Target, the acetolactate synthase small subunit from a Planctomycetota bacterium: MAKIVPVVKVQDFIGQDVVARDLMLISVTCPPEKRPEMMALIEMFNGKVVDIAQKIVMVEIAGPESKIEAFIDACRPYGIKSMVRTGTVAMARQTRTKTEE

Starting antibody Fv (heavy chain H: and light chain L:, each numbered sequentially): VH: EVQLQESGPSLVKPSQTLSLTCSVTGDSITNQFWSWIRKFPGNKLEYMGYIFSERYTYYHPSLKSRISITRDTSKNQYYLQLNSVTTEDTATYYCARRFGLYWGQGTSVTVSS VL: DIVLTQSPATLSVTPGDSVSLSCRASQSVSDSIHWYQQKSHESPRLLIKYASELNSGIPSRFSGSGSGTDFTLSINSVETEDFGMYFCQQPDPFSSTFGGGTKLEIK

In silico complex, binder last:
Amino acid sequence: MAKIVPVVKVQDFIGQDVVARDLMLISVTCPPEKRPEMMALIEMFNGKVVDIAQKIVMVEIAGPESKIEAFIDACRPYGIKSMVRTGTVAMARQTRTKTEE
Amino acid sequence: EVQLQESGPSLVKPSQTLSLTCSVTGDSITNQFWSWIRKFPGNKLEYMGYIFSERYTYYHPSLKSRISITRDTSKNQYYLQLNSVTTEDTATYYCARRFGLYWGQGTSVTVSS
Amino acid sequence: DIVLTQSPATLSVTPGDSVSLSCRASQSVSDSIHWYQQKSHESPRLLIKYASELNSGIPSRFSGSGSGTDFTLSINSVETEDFGMYFCQQPDPFSSTFGGGTKLEIK
């Protein structure tokens, strides 16, 4: 009677060394007088302007979560109109550290 | 858990250069704002500046002629250099991540003959 | 540079009192204001981030409000450990600044 039913577990890269990325689109209030500052921020983060209007700039940023969060922080003083993110995709590194699978 | 630790001299003579190191563990220093902040004896805080990358730094206008903030990504460290110090530069110096969401322990520096 | 003006400079209270501390920005910063407590010989302690977000581990008697130029830190029923300096900060990548501080002291 002592057979223990195997636990089937969905691995979520616990304890693994991974590459993880997220893609964000963010619309930020940006009147013309503040555009030079905003363009500098976008360049710092290797982002792309994907739409521009008289008082709004929409930016595409891709990268790890820490980069995404840093860009959001930098945009807060301007006023964030809207934001969407794909969510994180991840893949184990090919240069292997010991991990369980 | 990101951790920041300041190191450097506790005593510097006037006219010399103050050099401090911030050692960072728990995260890479790339793609982020890394700051130096100081607290004067009168309990006033001054935001000194940050480094984001070798091409993108910010320095407070009052310090711009004498301050340099640099980094070494291979050591996961960033640095403060403050030239031509006077007794008015006596303060506790902090490194900080994301403008102050994470702080180091601080290092006390006295500028005195 | 954005100037942050904190008032009052000193606030004397008895434990149990409820207090409000003001921070006013010279131009709009949306919700980009942080609040810190600093006691003698300690690193600043982050209380509130982005005007109203209570930082992890901070007692719920602390709260923040405001947007644009006028911001308030409130302490409901001050405790003896709450005495010390309080600072607001505007963490703008192009002009980050601190307010001059409010000293909260025992009456």

All structures and effects on binding described here came from computation, and none was measured.

## Mutant 1

Combining H:p.Phe33Ile, L:p.Asp31Glu and L:p.Pro93Ala gave a predicted loss against the starting design, the initial parent. H:Phe33 had rested on target Met44, Phe45 and Ala74, whereas isoleucine reached only Phe45. L:Glu31 did not keep the salt bridge to target Arg76, and L:Ala93 only grazed target Leu41 and Ala74, where proline had packed. Any of these could have contributed.

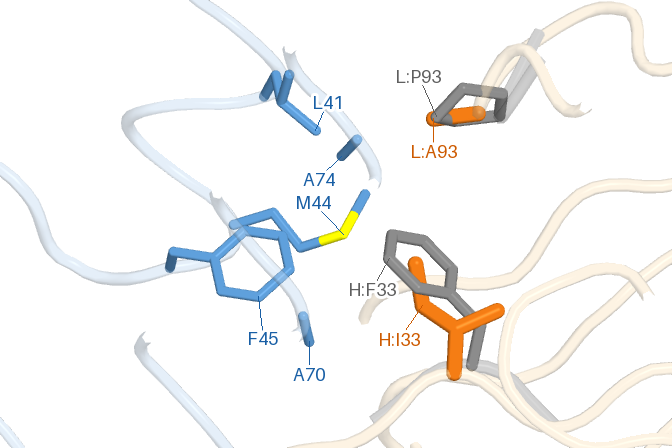
H:p.Phe33Ile and L:p.Pro93Ala, with old side chains in gray, new ones in orange, and target Leu41, Met44, Phe45 and Ala74 in blue. In every panel, a dashed line is a polar contact in that particular model; some don't hold up in repeat predictions, and the text doesn't count them.

## Mutant 2

With H:p.Phe33Trp, L:p.Ser32Asp and L:p.Glu53Tyr, the design was far inferior by the score. It could not be placed reliably, so its contacts were unknown. Tryptophan may have crowded the site around target Met44 and Phe45, aspartate put a charge where serine had lain against target Arg76 and Pro77, and tyrosine could not supply the old salt bridge to Arg76.

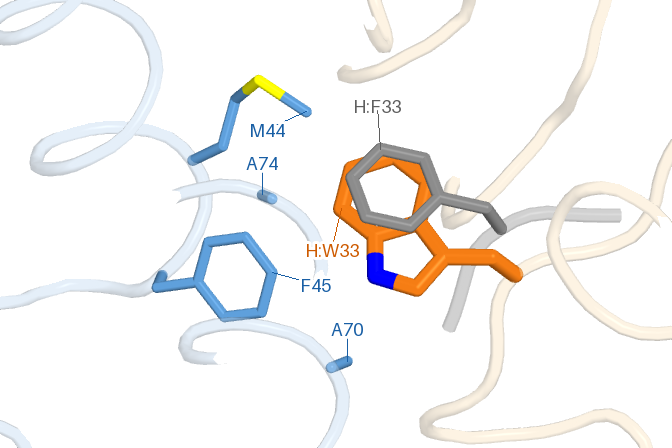
H:p.Phe33Trp overlaid on the parent's pose, beside target Met44, Phe45, Ala70 and Ala74.

## Mutant 3

H:p.Asn31Asp was expected neither to help nor to hurt, and was not kept. Both side chains leaned on target Lys67, and the new charge formed no salt bridge with it. An added contact between H:Arg98 and target Glu69 brought no evident benefit.

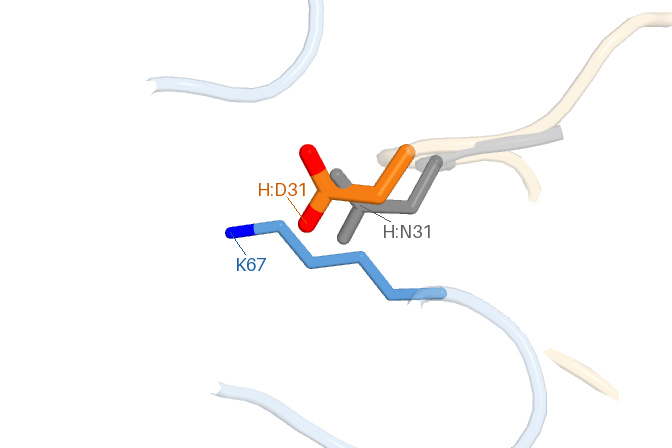
H:p.Asn31Asp next to target Lys67.

## Mutant 4

L:p.Ser32Glu and L:p.Tyr50Ile produced a large predicted loss, with no dependable model of the complex. In the parent, L:Tyr50 hydrogen-bonded to target Asp73 and lay against target Arg76, and isoleucine had neither the hydroxyl nor the ring for this. Glutamate may also have fitted poorly where L:Ser32 met target Arg76 and Pro77.

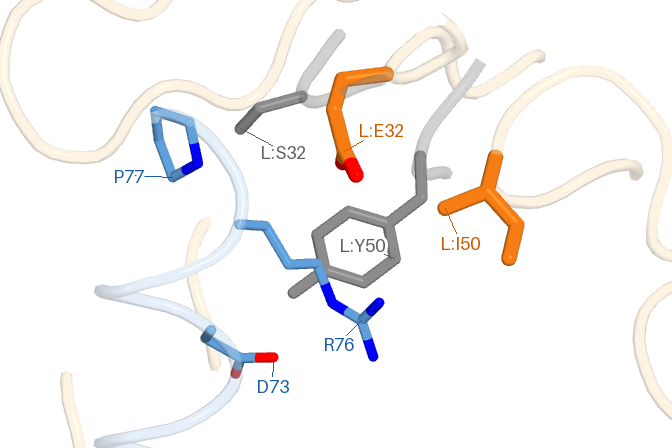
L:p.Ser32Glu and L:p.Tyr50Ile with target Asp73, Arg76 and Pro77.

## Mutant 5

Together, H:p.Asn31Lys, H:p.Phe52Leu and L:p.Tyr50Phe were expected to hurt badly. The binding geometry was uncertain, but the parent's contacts suggested possible costs: a positive charge beside target Lys67, a ring removed from target Met44 and Phe45, and no hydroxyl for target Asp73.

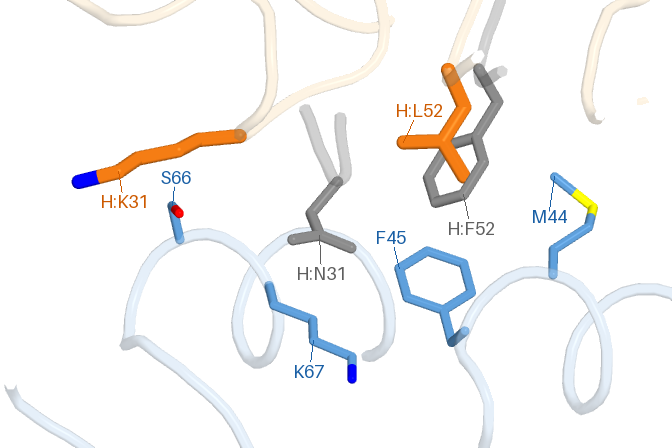
H:p.Phe52Leu and H:p.Asn31Lys superimposed on the parent's pose, with target Met44, Phe45, Ser66 and Lys67.

## Mutant 6

The pair H:p.Tyr56Phe and L:p.Tyr50Leu was markedly inferior by the score and yielded no trustworthy pose. Each mutation removed a hydroxyl that had bonded to a target carboxylate, Glu43 for H:Tyr56 and Asp73 for L:Tyr50. These bonds may have mattered, though neither was tested alone.

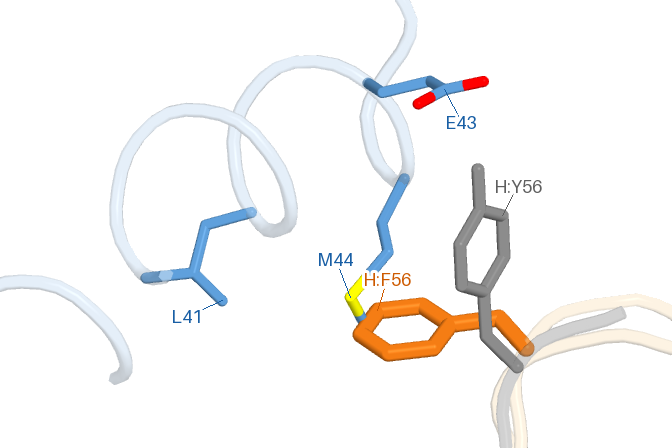
H:p.Tyr56Phe placed on the parent's pose, near target Leu41, Glu43 and Met44.

## Mutant 7

On its own, H:p.Phe52Val brought a predicted loss. The phenylalanine in CDR-H2 had covered target Met44 and Phe45, while valine made no lasting contact. It was probably too short to reach this hydrophobic patch.

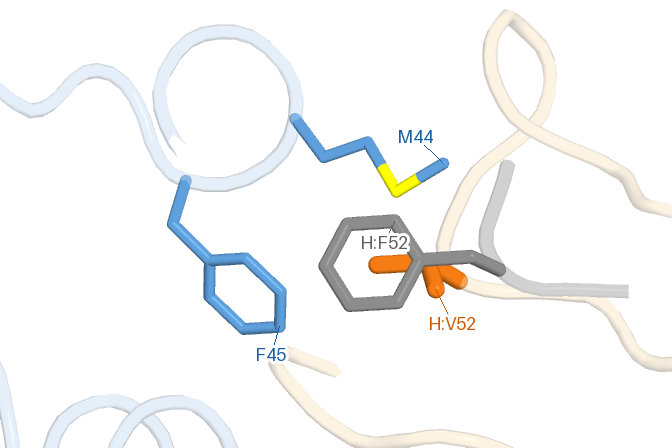
H:p.Phe52Val opposite target Met44 and Phe45.

## Mutant 8

H:p.Gln32Arg, in CDR-H1, was expected to hurt. Glutamine had only brushed target Ser66 and Ala70, whereas arginine packed against Ala70 and formed a salt bridge with target Asp73. However, L:Tyr50 lost its hydrogen bond to Asp73, suggesting that arginine had displaced a more useful partner.

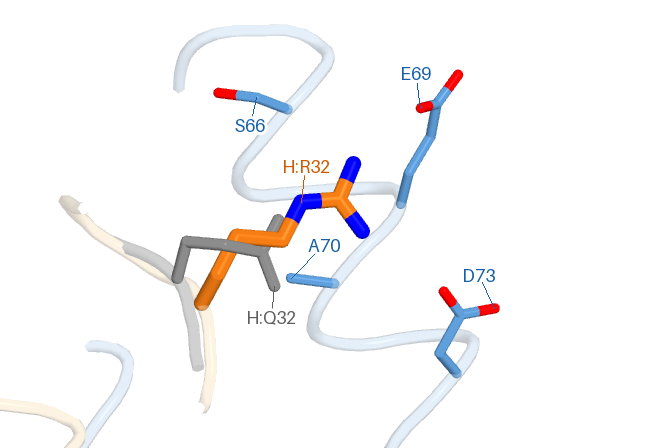
H:p.Gln32Arg among target Ser66, Glu69, Ala70 and Asp73.

## Mutant 9

H:p.Arg98Gly with L:p.Ile33Leu left the prediction essentially unchanged, and the parent stayed. Glycine gave up the CDR-H3 salt bridge to target Asp73, while neither residue at L:33 engaged the target. The bridge therefore appeared dispensable.

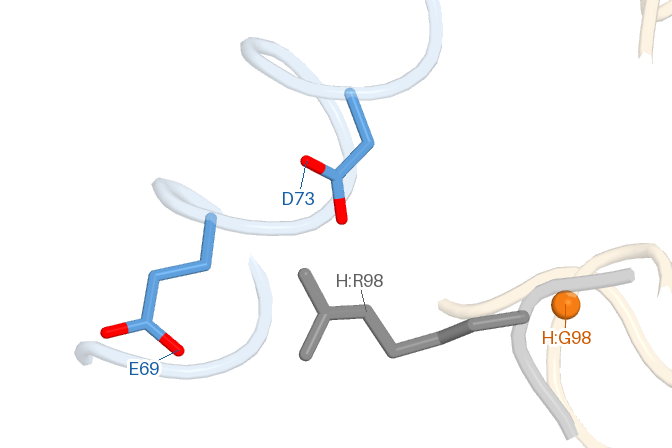
H:p.Arg98Gly with target Glu69 and Asp73.

## Mutant 10

The combination of L:p.Ser28Pro, L:p.Asp31Leu and L:p.Pro93Met was inferior by the score. Position L:28 remained out of contact, and L:Leu31 forfeited the salt bridge to target Arg76. L:Met93 kept target Leu41 but exchanged target Ala74 for Met44. As in mutant 1, L:31 and L:93 changed together, so their effects could not be separated.

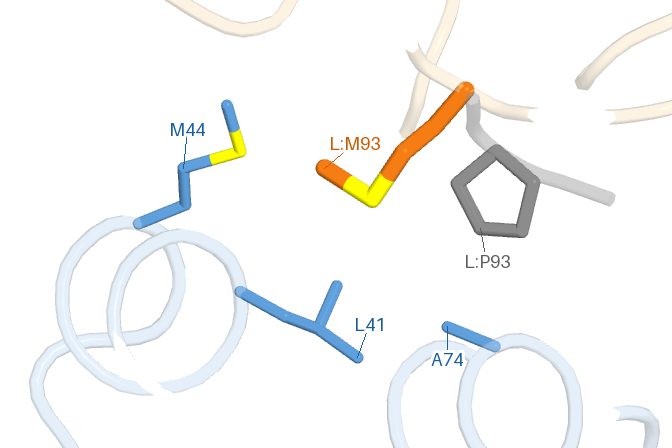
L:p.Pro93Met beside target Leu41, Met44 and Ala74.

## Mutant 11

L:p.Ser30Asn and L:p.Pro91Leu gave a predicted gain, and this mutant became the parent. L:Asn30 retained serine's contact with target Pro77 and added a hydrogen bond to the backbone of target Arg76, plausibly through its longer reach. L:Leu91 lightly touched Pro77, where proline had made no stable contact, and H:Gln32 gained a bond to the backbone of target Ser66. Neither mutation could be credited alone.

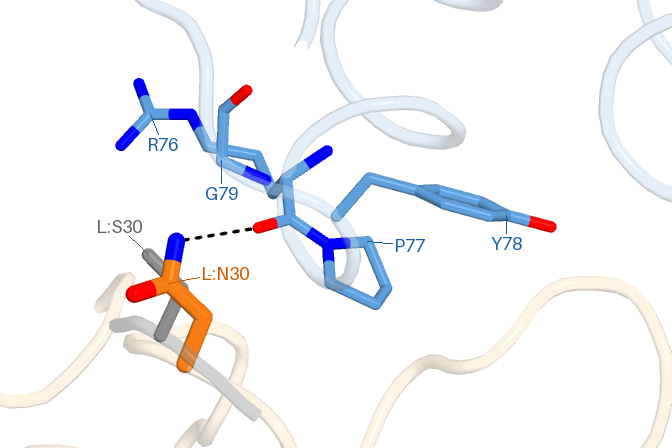
L:p.Ser30Asn alongside target Arg76, Pro77, Tyr78 and Gly79.

## Mutant 12

Adding L:p.Ser32Ala made the design superior by the score, and it was carried forward. Alanine sat against target Arg76 and Pro77 just as serine had, so the contacts alone did not explain the gain. A small nonpolar group may have suited this spot better than a hydroxyl with no target partner, which would also fit the losses in mutants carrying aspartate or glutamate here.

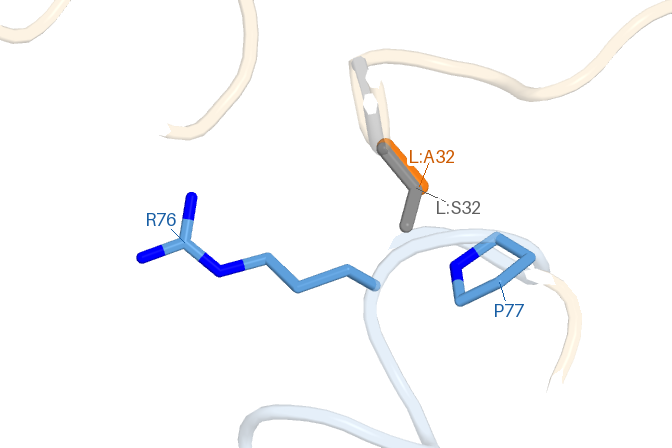
L:p.Ser32Ala against target Arg76 and Pro77.

## Mutant 13

H:p.Ser53Asp, H:p.Arg98Gly and H:p.Phe99Leu came out level with the parent and were not retained. Of the replaced residues, only H:Arg98 had engaged the target, through salt bridges to Glu69 and Asp73. Those disappeared, along with contacts elsewhere to target Ser66, Ala70 and Ala74. New hydrogen bonds from H:Arg55 to the backbone of target Glu43 and Met44 may have compensated.

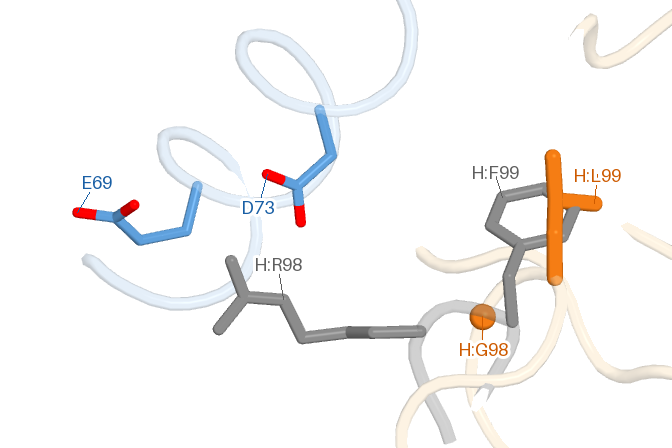
H:p.Arg98Gly and H:p.Phe99Leu near target Glu69 and Asp73.

## Mutant 14

H:p.Arg98Gly, L:p.Glu53Arg and L:p.Asp92Phe were jointly expected to help, and all entered the parent. L:Asp92 had sat near the like charge of target Glu37, whereas phenylalanine settled onto target Pro77 and Tyr78. The backbone bond from L:Asn30 shifted from target Arg76 to Pro77.

The gain came although H:Arg98 and L:Glu53 gave up their salt bridges and L:Arg53 lay near the positive target Arg76. Trading repulsion for aromatic packing at L:92 was a plausible cause, but no mutant isolated it.

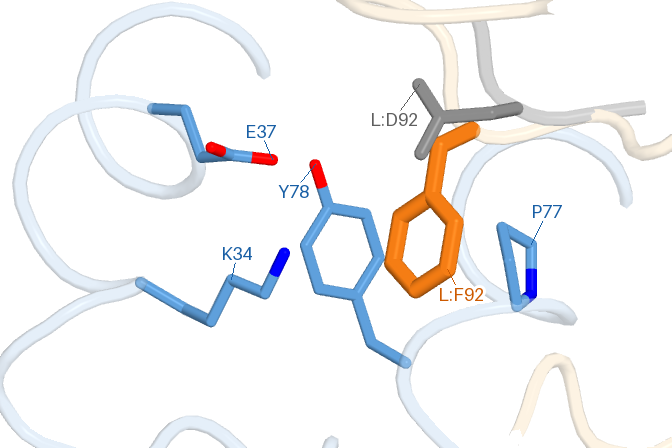
L:p.Asp92Phe with target Lys34, Glu37, Pro77 and Tyr78.

## Mutant 15

H:p.Leu101Asp and L:p.Ile33Leu made no appreciable difference by the score and were set aside. Neither position held a contact with the target before or after mutation.

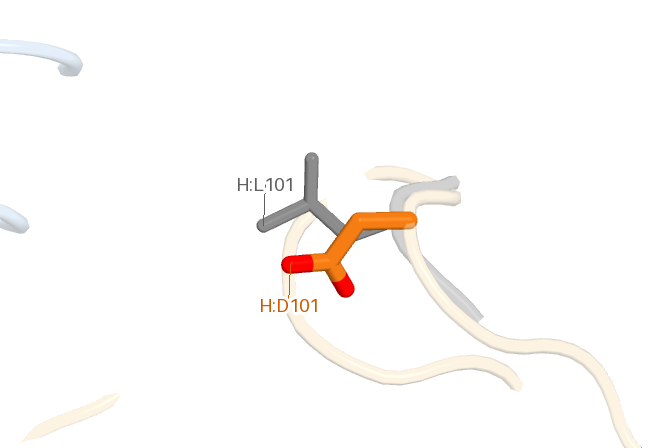
H:p.Leu101Asp, with no target residue near enough to show.

## Mutant 16

Introducing H:p.Phe52Met and H:p.Tyr56Ile caused a large predicted loss. H:Met52 kept target Phe45 but lost Met44, while H:Ile56 kept target Met44 but lost both packing and hydrogen bonding with Glu43. H:Phe33 also came away from Met44 and Phe45, and H:Asn31 from target Lys67. The CDR-H2 rings thus seemed to help seat the neighboring loop as well.

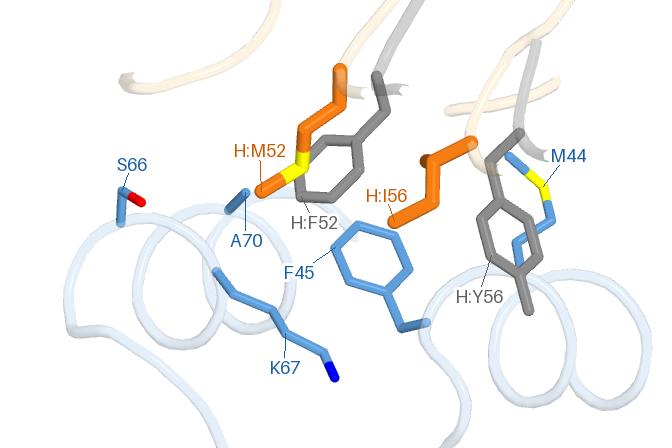
H:p.Phe52Met and H:p.Tyr56Ile, with the parent overlaid on the mutant's pose, near target Met44, Phe45 and Lys67.

## Mutant 17

L:p.Val29Ile plus L:p.Phe94Leu was expected to hurt severely. Position L:29 only skimmed the target with either residue. L:Phe94 had spanned target Glu37, Leu41 and Met44, but leucine reached only Glu37. L:Asp31 also lost its salt bridge to target Arg76, and L:Pro93 traded target Tyr78 for Ala74. Reduced hydrophobic coverage was a likely cost, though a disturbance of CDR-L1 could have contributed.

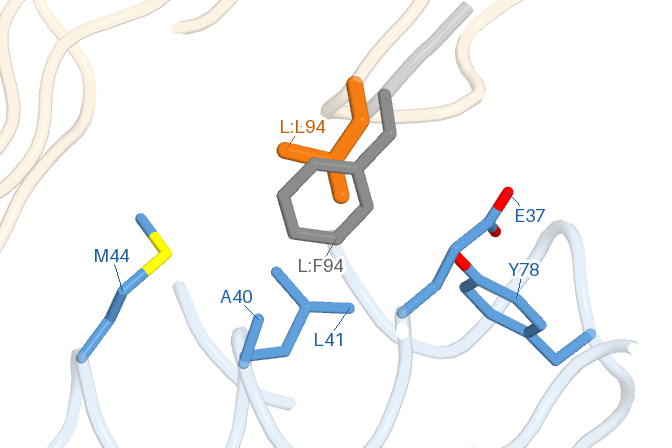
L:p.Phe94Leu beside target Glu37, Ala40, Leu41, Met44 and Tyr78.

## Mutant 18

Tested alone, H:p.Leu101Asp showed neither a predicted gain nor a loss, and the parent stood. Neither side chain at this CDR-H3 position engaged the target, which probably explained the tolerance.

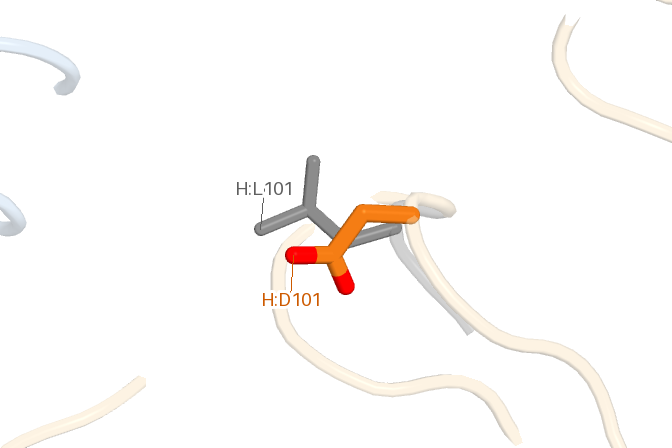
H:p.Leu101Asp, with no target residue within drawing range.

## The best design and what the predictions favored

The best design was mutant 14: VH: EVQLQESGPSLVKPSQTLSLTCSVTGDSITNQFWSWIRKFPGNKLEYMGYIFSERYTYYHPSLKSRISITRDTSKNQYYLQLNSVTTEDTATYYCARGFGLYWGQGTSVTVSS VL: DIVLTQSPATLSVTPGDSVSLSCRASQSVNDAIHWYQQKSHESPRLLIKYASRLNSGIPSRFSGSGSGTDFTLSINSVETEDFGMYFCQQLFPFSSTFGGGTKLEIK

It carried H:p.Arg98Gly, L:p.Ser30Asn, L:p.Ser32Ala, L:p.Glu53Arg, L:p.Pro91Leu and L:p.Asp92Phe. It was far superior to the start by the score, and its interface was modelled with confidence.

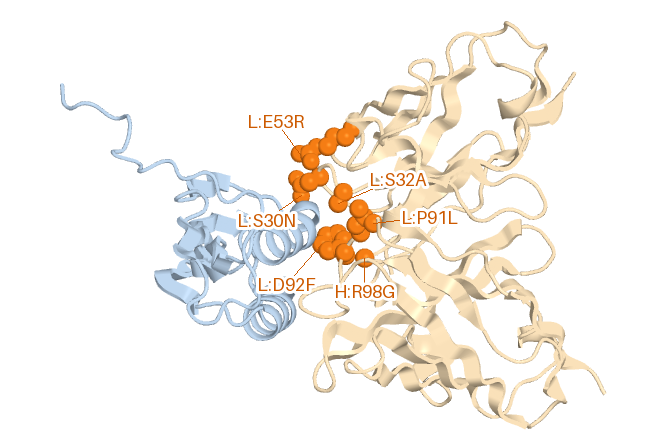
The final complex, with the target in pale blue, the binder in pale orange and side chains that differ from the start as orange spheres.

The predictions favored aromatic coverage of the target's helical patch at Leu41, Met44 and Phe45, supplied by H:Phe33, H:Tyr50, H:Phe52, H:Tyr56 and L:Phe94, with L:Pro93 alongside. Every mutant that replaced one of these aromatics with an aliphatic side chain fared worse, although only H:Phe52 was changed alone and H:Tyr50 was never varied.

Around target Arg76, Pro77 and Tyr78, they favored a small nonpolar residue at L:32, the only gain traced to a single mutation. Combined mutations supported an amide able to reach the backbone at L:30, aspartate at L:31 and an aromatic ring at L:92. They also pointed to keeping the hydroxyls of L:Tyr50 and H:Tyr56 for target Asp73 and Glu43.

Salt bridges were a poor guide to predicted binding, since the best design did without those of H:Arg98 and L:Glu53, and a new one from H:Arg32 accompanied a loss. The predictions argued against shrinking the aromatic cluster, placing an acid at L:32, and replacing L:Tyr50 or competing with it for target Asp73.